# Edits to a two-helix minibinder against a GIY-YIG nuclease family protein

The surface covered by the binder was a short loop and the adjoining helix of a GIY-YIG nuclease family protein from Acidobacteriota, a stretch that mixes acidic, hydrophobic and small residues. The binder was a 77-residue miniprotein with two helices. All structures and binding effects described here were predicted by computation, and none was measured in the laboratory.

Target sequence: MDSPFDRKAALRAYKERKVRSGIYGIRLKATGRTWPGSANDLDATRNGQWGVLNEGRHLAKDLQAEWTRLGQDAFEYVVLEVLEPCASPLVLKETLKERKAAWAQRLGGAGEGGR

Starting binder sequence: NSAALTRRLRELQKQYRILLRLIRQQRRKYRRKAREEGPPSEAEAAEAAREARDDREHLAMLKSQIAETIAMLRASQ

Co-folded model of the target and the binder:
């Protein structure tokens, strides 16, 4: 039934080596105001955030209000910090929480709702 | 190079300390809950056992990576 070599597991392991976790920002180009968020996969998170914002459902109400008023072209996705690779999901979750809070404080407390 | 390996070693040691702290905090939380509310249900006990197993595996991975990085640093000197 199962092959002796699990190609799916091998491919998944290879892909997981390239995942960059960290803190991103959704930045209003005109002012530089930045809403931070955390991501297990920084490269994959932009599309989800843009989708939620375009649907009017983002949990950061002030970001959503500006997005609805100004449109998506007023904003850019920026990477604020890339974390070192981490084998433990528990450590990753705690580190993302800590770093996001630090960035939120540095940026003046503009909340990011995409938990 | 030696500087990169030193940076990696420090990062791995930091992650190890964080994981140990989180495991101890969770253990204290479970002990407090058991004192206040009685022993856990069968489902709660099973979940705690899965968490402990995962944590043990991740601790072992970090220890192995730390030992490997130390060995690489010694070989580079």
């Amino acid at each position: 039934m199962d092959s002796p070599f699990d190609r799916k597991a091998a491919l998944r392991a290879y892909k997981e080596r390239k995942v960059r976790s960290g803190i991103y920002g959704i930045r209003l180009k005109a002012t530089g105001r930045t809403w931070p968020g955390s991501a297990n996969d920084l490269d994959a998170t932009r599309n989800g955030q843009w989708g939620v914002l375009n649907e009017g459902r983002h949990l950061a109400k002030d970001l959503q209000a500006e997005w609805t008023r100004l449109g998506q072209d007023a904003f850019e996705y920026v990477v604020l910090e890339v974390l070192e690779p981490c084998a433990s999901p528990l450590v990753l979750k705690e580190t993302l929480k800590e770093r996001k809070a630090a960035w939120a404080q540095r940026l003046g407390g503009a909340g990011e709702g995409g938990r | 190079n030696s500087a990169a390996l030193t940076r990696r070693l420090r990062e791995l040691q930091k992650q190890y300390r964080i994981l140990l702290r989180l495991i101890r905090q969770q253990r204290r939380k479970y002990r407090r809950k058991a004192r206040e509310e009685g022993p856990p249900s069968e489902a709660e006990a099973a979940e705690a056992a899965r968490e402990a197993r995962d944590d043990r595996e991740h601790l072992a991975m970090l220890k192995s990576q730390i030992a490997e990085t130390i060995a690489m640093l010694r070989a580079s000197q």

On the target, the loop ran from Glu84 to Ser88, and the helix contributed Pro89, Leu90, Val91, Glu94, Thr95 and Glu98. Every edit was made to the binder, and each trial was built on and compared with the baseline, the best design up to that point.

## Trial 1: Glu11 to Ser and His58 to Ile

Glu11 in the binder's first helix became Ser, and His58 in its second helix became Ile. The starting design could not be placed reliably on the target, so neither old residue had assignable contacts. The predicted outcome was a loss of affinity. The variant could not be placed either, which left the loss unexplained and attributable to neither edit alone. The starting design remained the baseline.

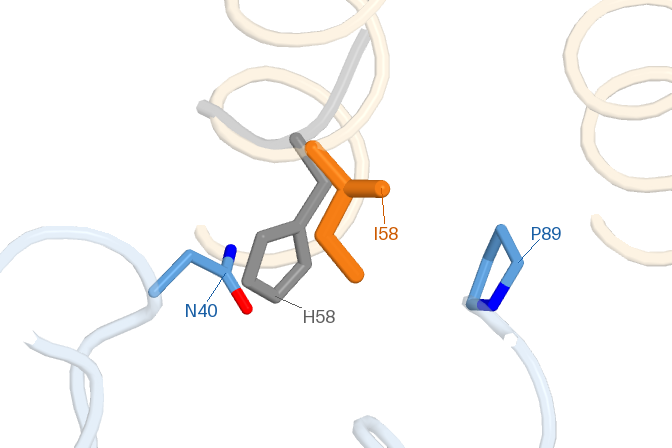
Overlay of His58 to Ile, with the old side chain in gray, the new one in orange, and target Asn40 and Pro89 in blue. Dashes in these pictures mark polar contacts in a single prediction; only those that persist from model to model count as bonds in the text.

## Trial 2: Lys14 to Arg

Lys14 in the first helix, likewise without assignable contacts, was changed to Arg. When this edit was modeled, the complex was stabilized. Arg14 formed a hydrogen bond to target Thr95 and a salt bridge with target Glu98. Both side chains are positive, but arginine's broad guanidinium group offers more hydrogen-bond donors and may have engaged the two partners more readily. The edit was carried forward.

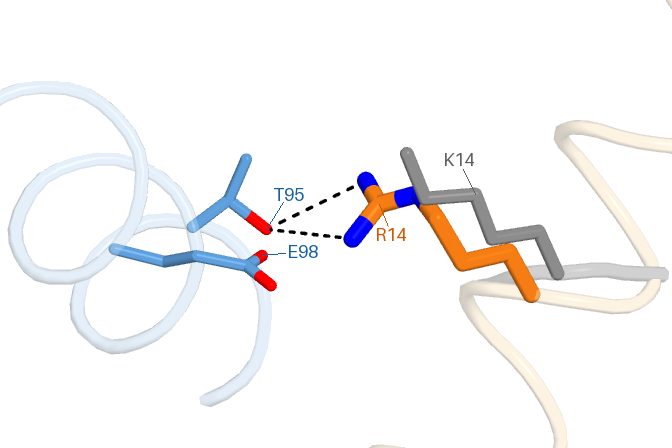
Lys14 to Arg, with target Thr95 and Glu98.

## Trial 3: Leu22 to Thr

Leu22, a first-helix residue that rested against target Leu90, was replaced by Thr. Predicted binding was much lower, and the variant had no dependable position on the target. Threonine is shorter and more polar than leucine and probably could not maintain the hydrophobic contact. Leu22 was retained.

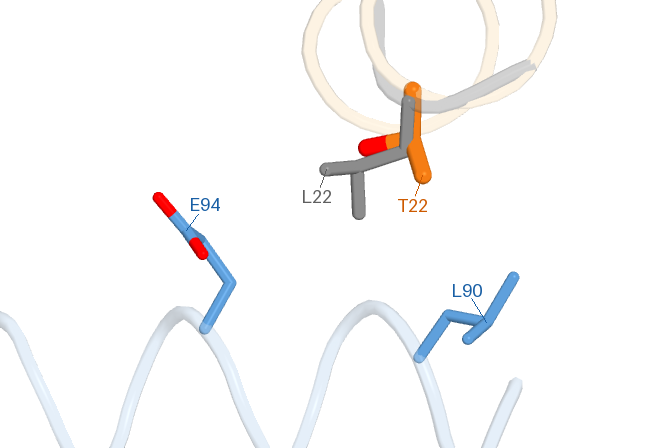
Overlay of Leu22 to Thr, with target Leu90 and Glu94.

## Trial 4: Gln15 to Phe

Gln15 in the first helix was changed to Phe. The glutamine had hydrogen-bonded to the target backbone at Pro85 and Ala87 and lain against Cys86 and Val91. The edit was predicted to leave the binder binding far less tightly, and no reliable complex emerged. A rigid phenyl ring cannot replace an amide's hydrogen bonds and may also have been too bulky beside the loop. The baseline was unchanged.

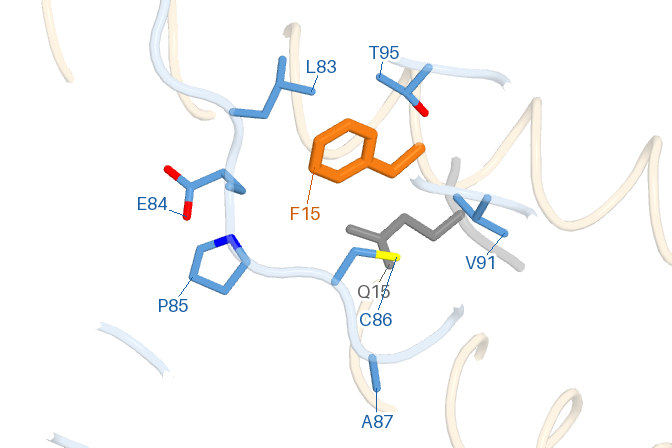
Gln15 to Phe, with target Leu83 through Ala87, Val91 and Thr95.

## Trial 5: Leu20 to Pro

Leu20, which lay in the first helix and made no persistent contact with the target, became Pro. The Pro20 form was predicted to grip the target much more tightly and became the baseline.

Pro20 made no persistent contact either, but the interface shifted around it. Binder Leu22 gained contact with target Val91, and binder His58 met target Ala87 and hydrogen-bonded to its backbone. Binder Gln15 lost its hydrogen bonds to the target loop and its contact with Cys86. Proline lacks a backbone amide hydrogen and usually bends or destabilizes a helix, so a change in helix shape may have presented other side chains more favorably.

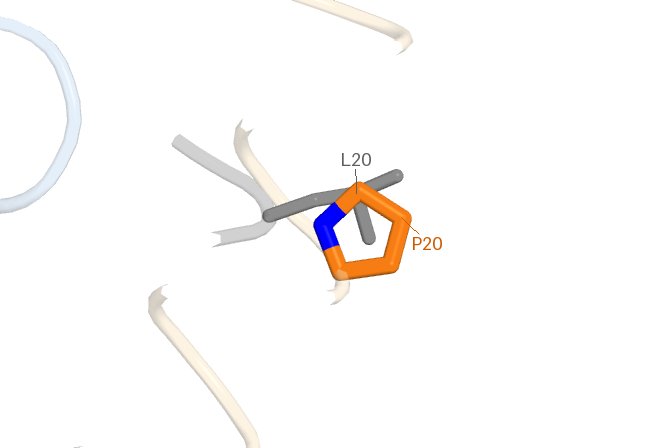
Overlay of Leu20 to Pro, with no target residue near enough to be drawn.

## Trial 6: Leu22 to Glu and Asp54 to Lys

Leu22 became Glu, and Asp54 in the second helix became Lys. The leucine had lain against target Leu90, Val91 and Glu94, whereas the aspartate had no lasting target contact. The predicted outcome was a large loss of affinity, with no well-defined binding mode. A carboxylate would plausibly be ill suited to a hydrophobic patch bordered by a glutamate, although the effects of the two edits were not separated. Neither was kept.

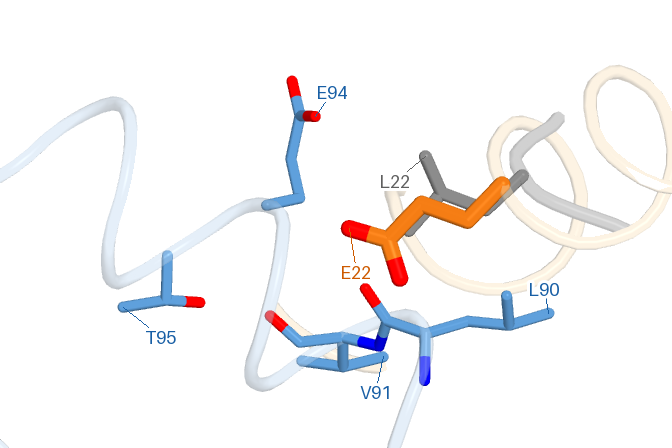
Overlay of Leu22 to Glu, with target Leu90, Val91, Glu94 and Thr95.

## Trial 7: His58 to Ile

His58 was changed to Ile, this time alone. The histidine had touched target Ala87 and Ser88 and hydrogen-bonded to the Ala87 backbone. In the model, the complex was strongly destabilized, and the binder's placement became uncertain. Isoleucine has neither the flat ring nor the polar nitrogens of histidine, and either feature may have mattered against this loop. His58 stayed in the baseline.

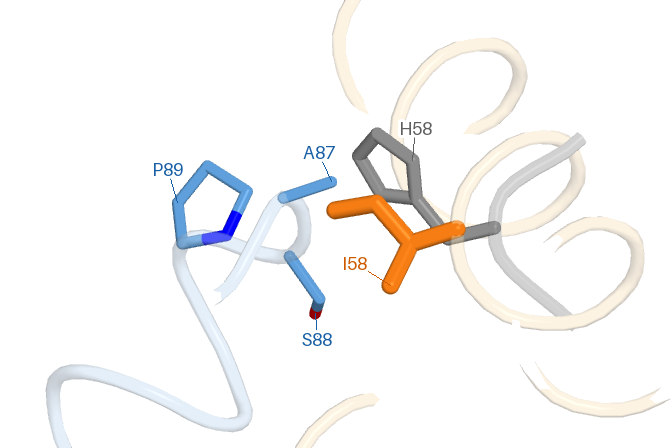
Overlay of His58 to Ile, with target Ala87, Ser88 and Pro89.

## Trial 8: Leu22 to Met

Leu22, in contact with target Leu90, Val91 and Glu94, was replaced by Met. For this edit, computed binding was much lower. Met22 still reached target Leu90 and Glu94 but no longer met Val91. Hydrophobicity alone therefore seemed insufficient, and the flexible, unbranched methionine probably filled the site less well than leucine's forked tip. The edit was discarded.

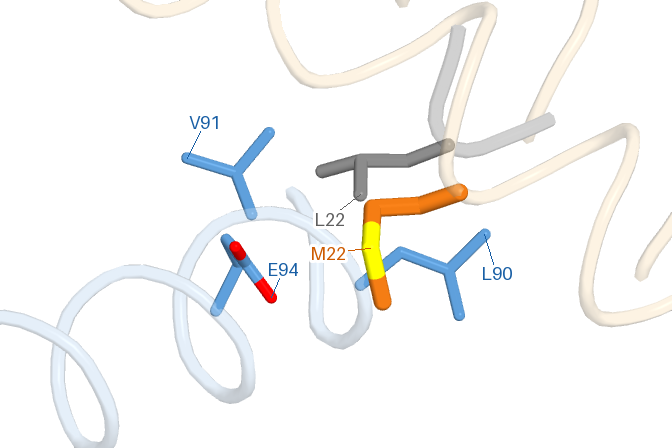
Leu22 to Met, with target Leu90, Val91 and Glu94.

## Trial 9: Leu22 to Val

Leu22, covering the same target patch, was changed to Val. According to the prediction, this left the binder holding the target far less tightly, and its contacts could not be assigned. Valine is branched and hydrophobic but one carbon shorter, so it may have lacked the reach to span the patch. It is also less favorable in a helix. The baseline kept leucine.

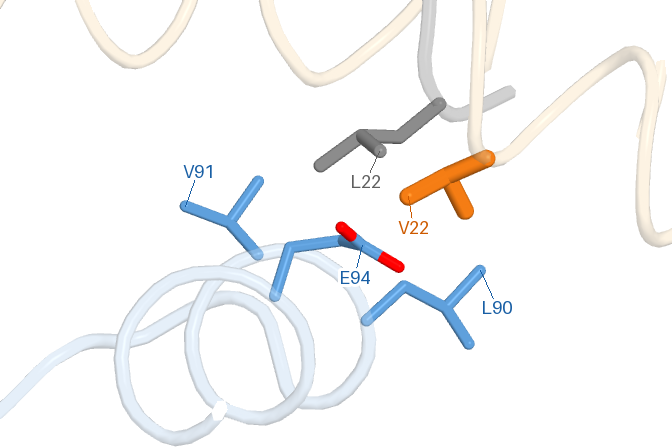
Leu22 to Val, with target Leu90, Val91 and Glu94.

## Trial 10: Leu22 to Asp

Asp was substituted for Leu22, which sat against target Leu90, Val91 and Glu94. The Asp22 form was predicted to grip the target much less tightly and had no reliable bound arrangement. The short, charged side chain probably gave up hydrophobic packing while bringing a like charge near target Glu94. It was not carried forward.

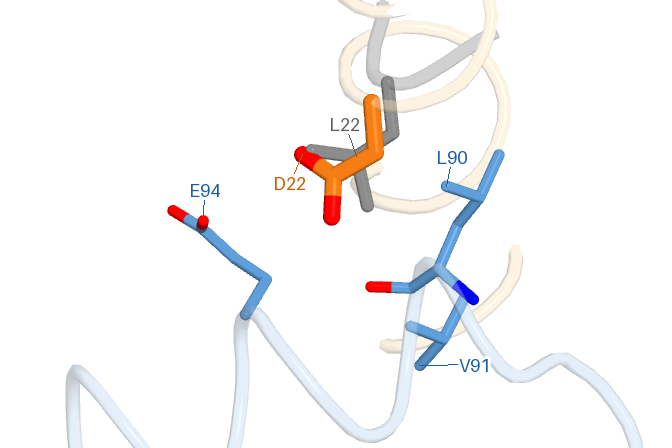
Overlay of Leu22 to Asp, with target Leu90, Val91 and Glu94.

## Trial 11: Glu11 to Ser and Asp55 to Asn

Glu11 in the first helix became Ser, and Asp55 in the second became Asn. Glu11 had only grazed target Glu84, as had Asp55 target Leu90. The predicted outcome was a gain of affinity, and both edits entered the baseline.

Ser11 settled against target Glu84, while Asn55 remained at the margin of target Leu90. Binder Arg14 added packing against target Thr95, and binder Gln15 recovered its hydrogen bond to the target's Pro85 backbone and its contact with Cys86. Binder His58 lost its hydrogen bond to target Ala87. Each edit removed a negative charge, which may have eased repulsion from the acidic site, but neither could be credited individually. Ser11 had also been part of the unfavorable pair in trial 1, with a different partner and baseline, so a poor paired result need not rule out both edits.

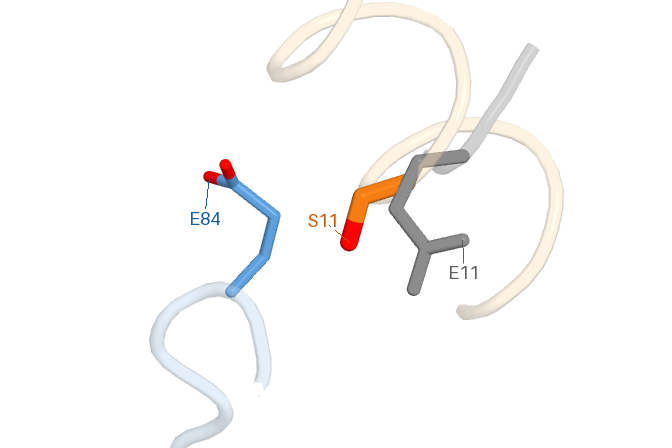
Glu11 to Ser, with target Glu84.

## Trial 12: Leu22 to Met

Leu22 to Met was repeated on the updated baseline, where the leucine still touched target Leu90, Val91 and Glu94. When it was modeled, the complex was greatly destabilized, and this time the binder could not be positioned with confidence. As in trial 8, leucine's shape appeared to matter, and it was retained.

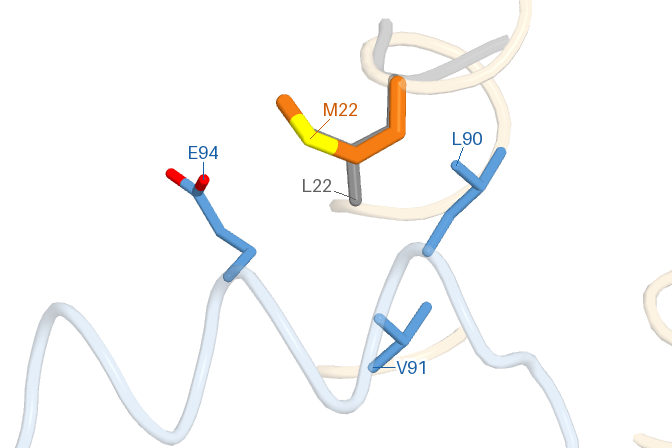
Overlay of Leu22 to Met, with target Leu90, Val91 and Glu94.

## Trial 13: Gln15 to Met and Leu19 to Val

Gln15 became Met, and Leu19, one turn along the first helix, became Val. The glutamine had hydrogen-bonded to the target's Pro85 backbone and touched Cys86 and Val91, while the leucine had covered target Ser88, Leu90 and Val91. For this pair, predicted binding was much lower, with no trustworthy placement. Loss of the amide, shortening of the leucine or both could have been responsible. Neither edit was adopted.

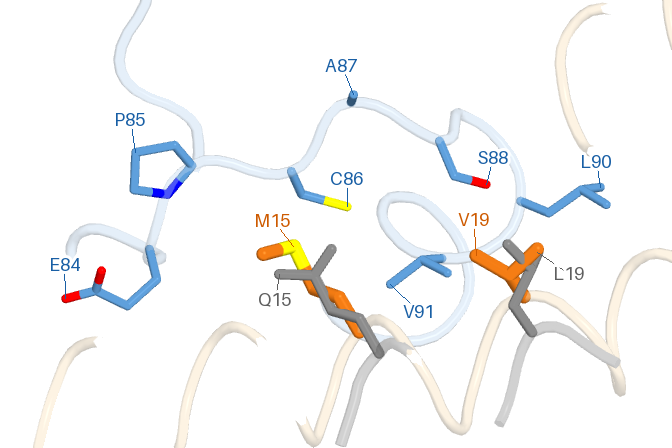
Overlay of Gln15 to Met and Leu19 to Val, with target Glu84 through Ser88, Leu90 and Val91.

## Trial 14: Ser76 to Met

Ser76, near the end of the second helix and without sustained target contact, was changed to Met. The edit was expected to leave the binder binding about as tightly. Met76 also stayed clear of the target, which probably explained the lack of effect. The baseline kept Ser76.

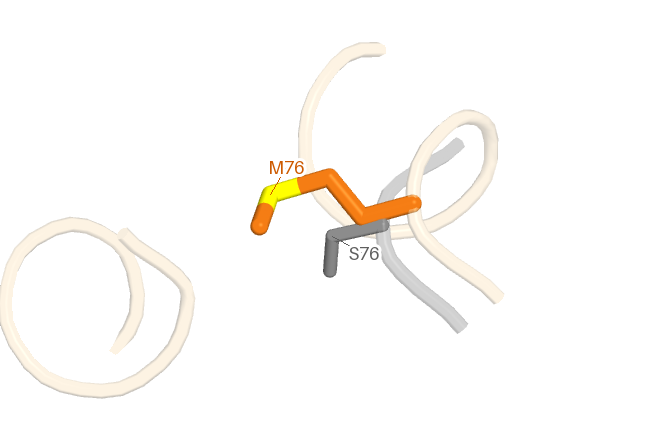
Ser76 to Met, with no target residue near enough to be drawn.

## Trial 15: Arg14 to Leu

Arg14 was replaced by Leu. The arginine had lain against and hydrogen-bonded to target Thr95 and formed a salt bridge with target Glu98. The Leu14 form had a far weaker predicted grip and no well-defined position. Leucine can supply neither polar interaction. Together with trial 2, this suggested that the site favored arginine's combination of charge, reach and hydrogen bonding. Arg14 was kept.

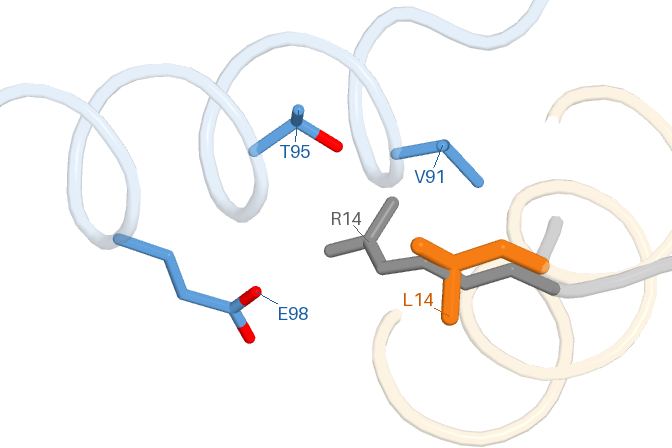
Overlay of Arg14 to Leu, with target Val91, Thr95 and Glu98.

## Trial 16: Gln26 to Arg

Gln26, which leaned on target Leu90 from the first helix, became Arg. The predicted outcome was essentially no change in affinity. Arg26 made no lasting contact with the target, suggesting that the glutamine's contact had contributed little. The baseline was left as it was.

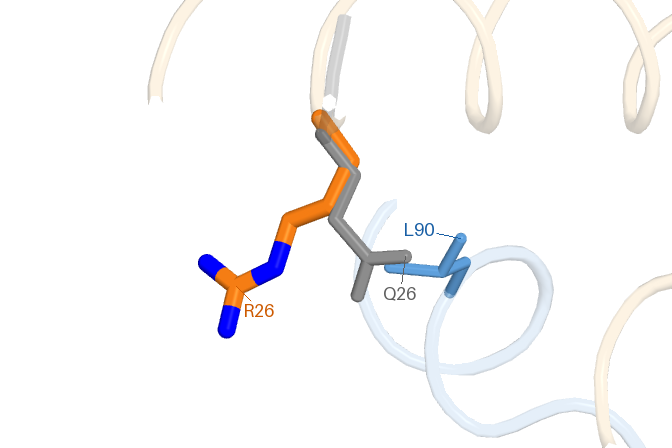
Gln26 to Arg, with target Leu90.

## Trial 17: Leu19 to Ser and Gln26 to Trp

Leu19 became Ser, and Gln26 became Trp. Both old residues had touched target Leu90, and the leucine had also met target Ser88 and Val91. When the pair was modeled, the complex was severely destabilized and its geometry became uncertain. Serine may have left the hydrophobic patch uncovered, or the bulky tryptophan may have crowded it, and the trial did not distinguish these. Both edits were dropped.

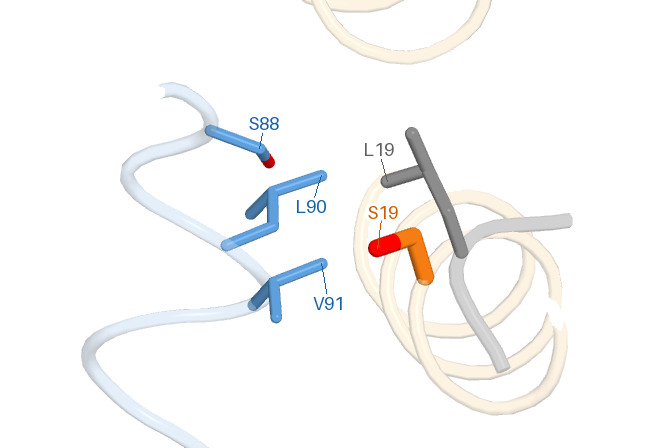
Overlay of Leu19 to Ser, with target Ser88, Leu90 and Val91.

## The final design and the preferences of the target

The best design was the baseline established in trial 11, carrying Glu11 to Ser, Lys14 to Arg, Leu20 to Pro and Asp55 to Asn. Its predicted binding was far better than that of the start, and its interface was modeled with confidence.

Final binder sequence: NSAALTRRLRSLQRQYRILPRLIRQQRRKYRRKAREEGPPSEAEAAEAAREARDNREHLAMLKSQIAETIAMLRASQ

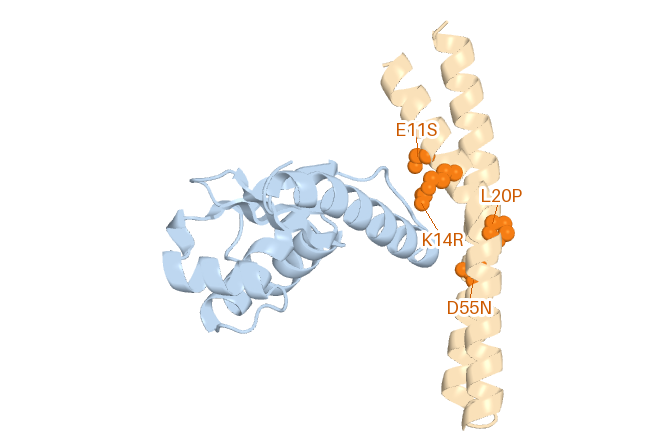
The whole final complex, with the target in pale blue, the binder in pale orange, and side chains that differ from the start as orange spheres.

The predictions favored a first helix that covered target Leu90 and Val91 with well-fitted aliphatic side chains. Binder Leu22 was the clearest case, since Thr, Val, Met and Asp were each strongly disfavored there. Binder Ile18 and Leu19 shared this patch, although Ile18 was never edited and Leu19 was changed only in pairs.

Around that center, the predictions favored positive side chains facing the target's glutamates. Binder Arg14 paired with target Glu98 and was preferred to Lys or Leu, while the untested binder residues Arg7 and Arg21 formed salt bridges with target Glu84 and Glu94, respectively. Along the target loop, binder Gln15 and the untested Arg8 hydrogen-bonded to the Pro85 backbone, and binder His58 lay against target Ala87 and Ser88. Elsewhere on the binder, Pro20 was favored, apparently indirectly, as was the neutral pair Ser11 and Asn55, whereas Arg26 and Met76 made little difference. The models argued against replacing Leu22, placing hydrophobic residues at binder positions 14, 15 or 58 and, more tentatively, presenting negative charge to this acidic surface.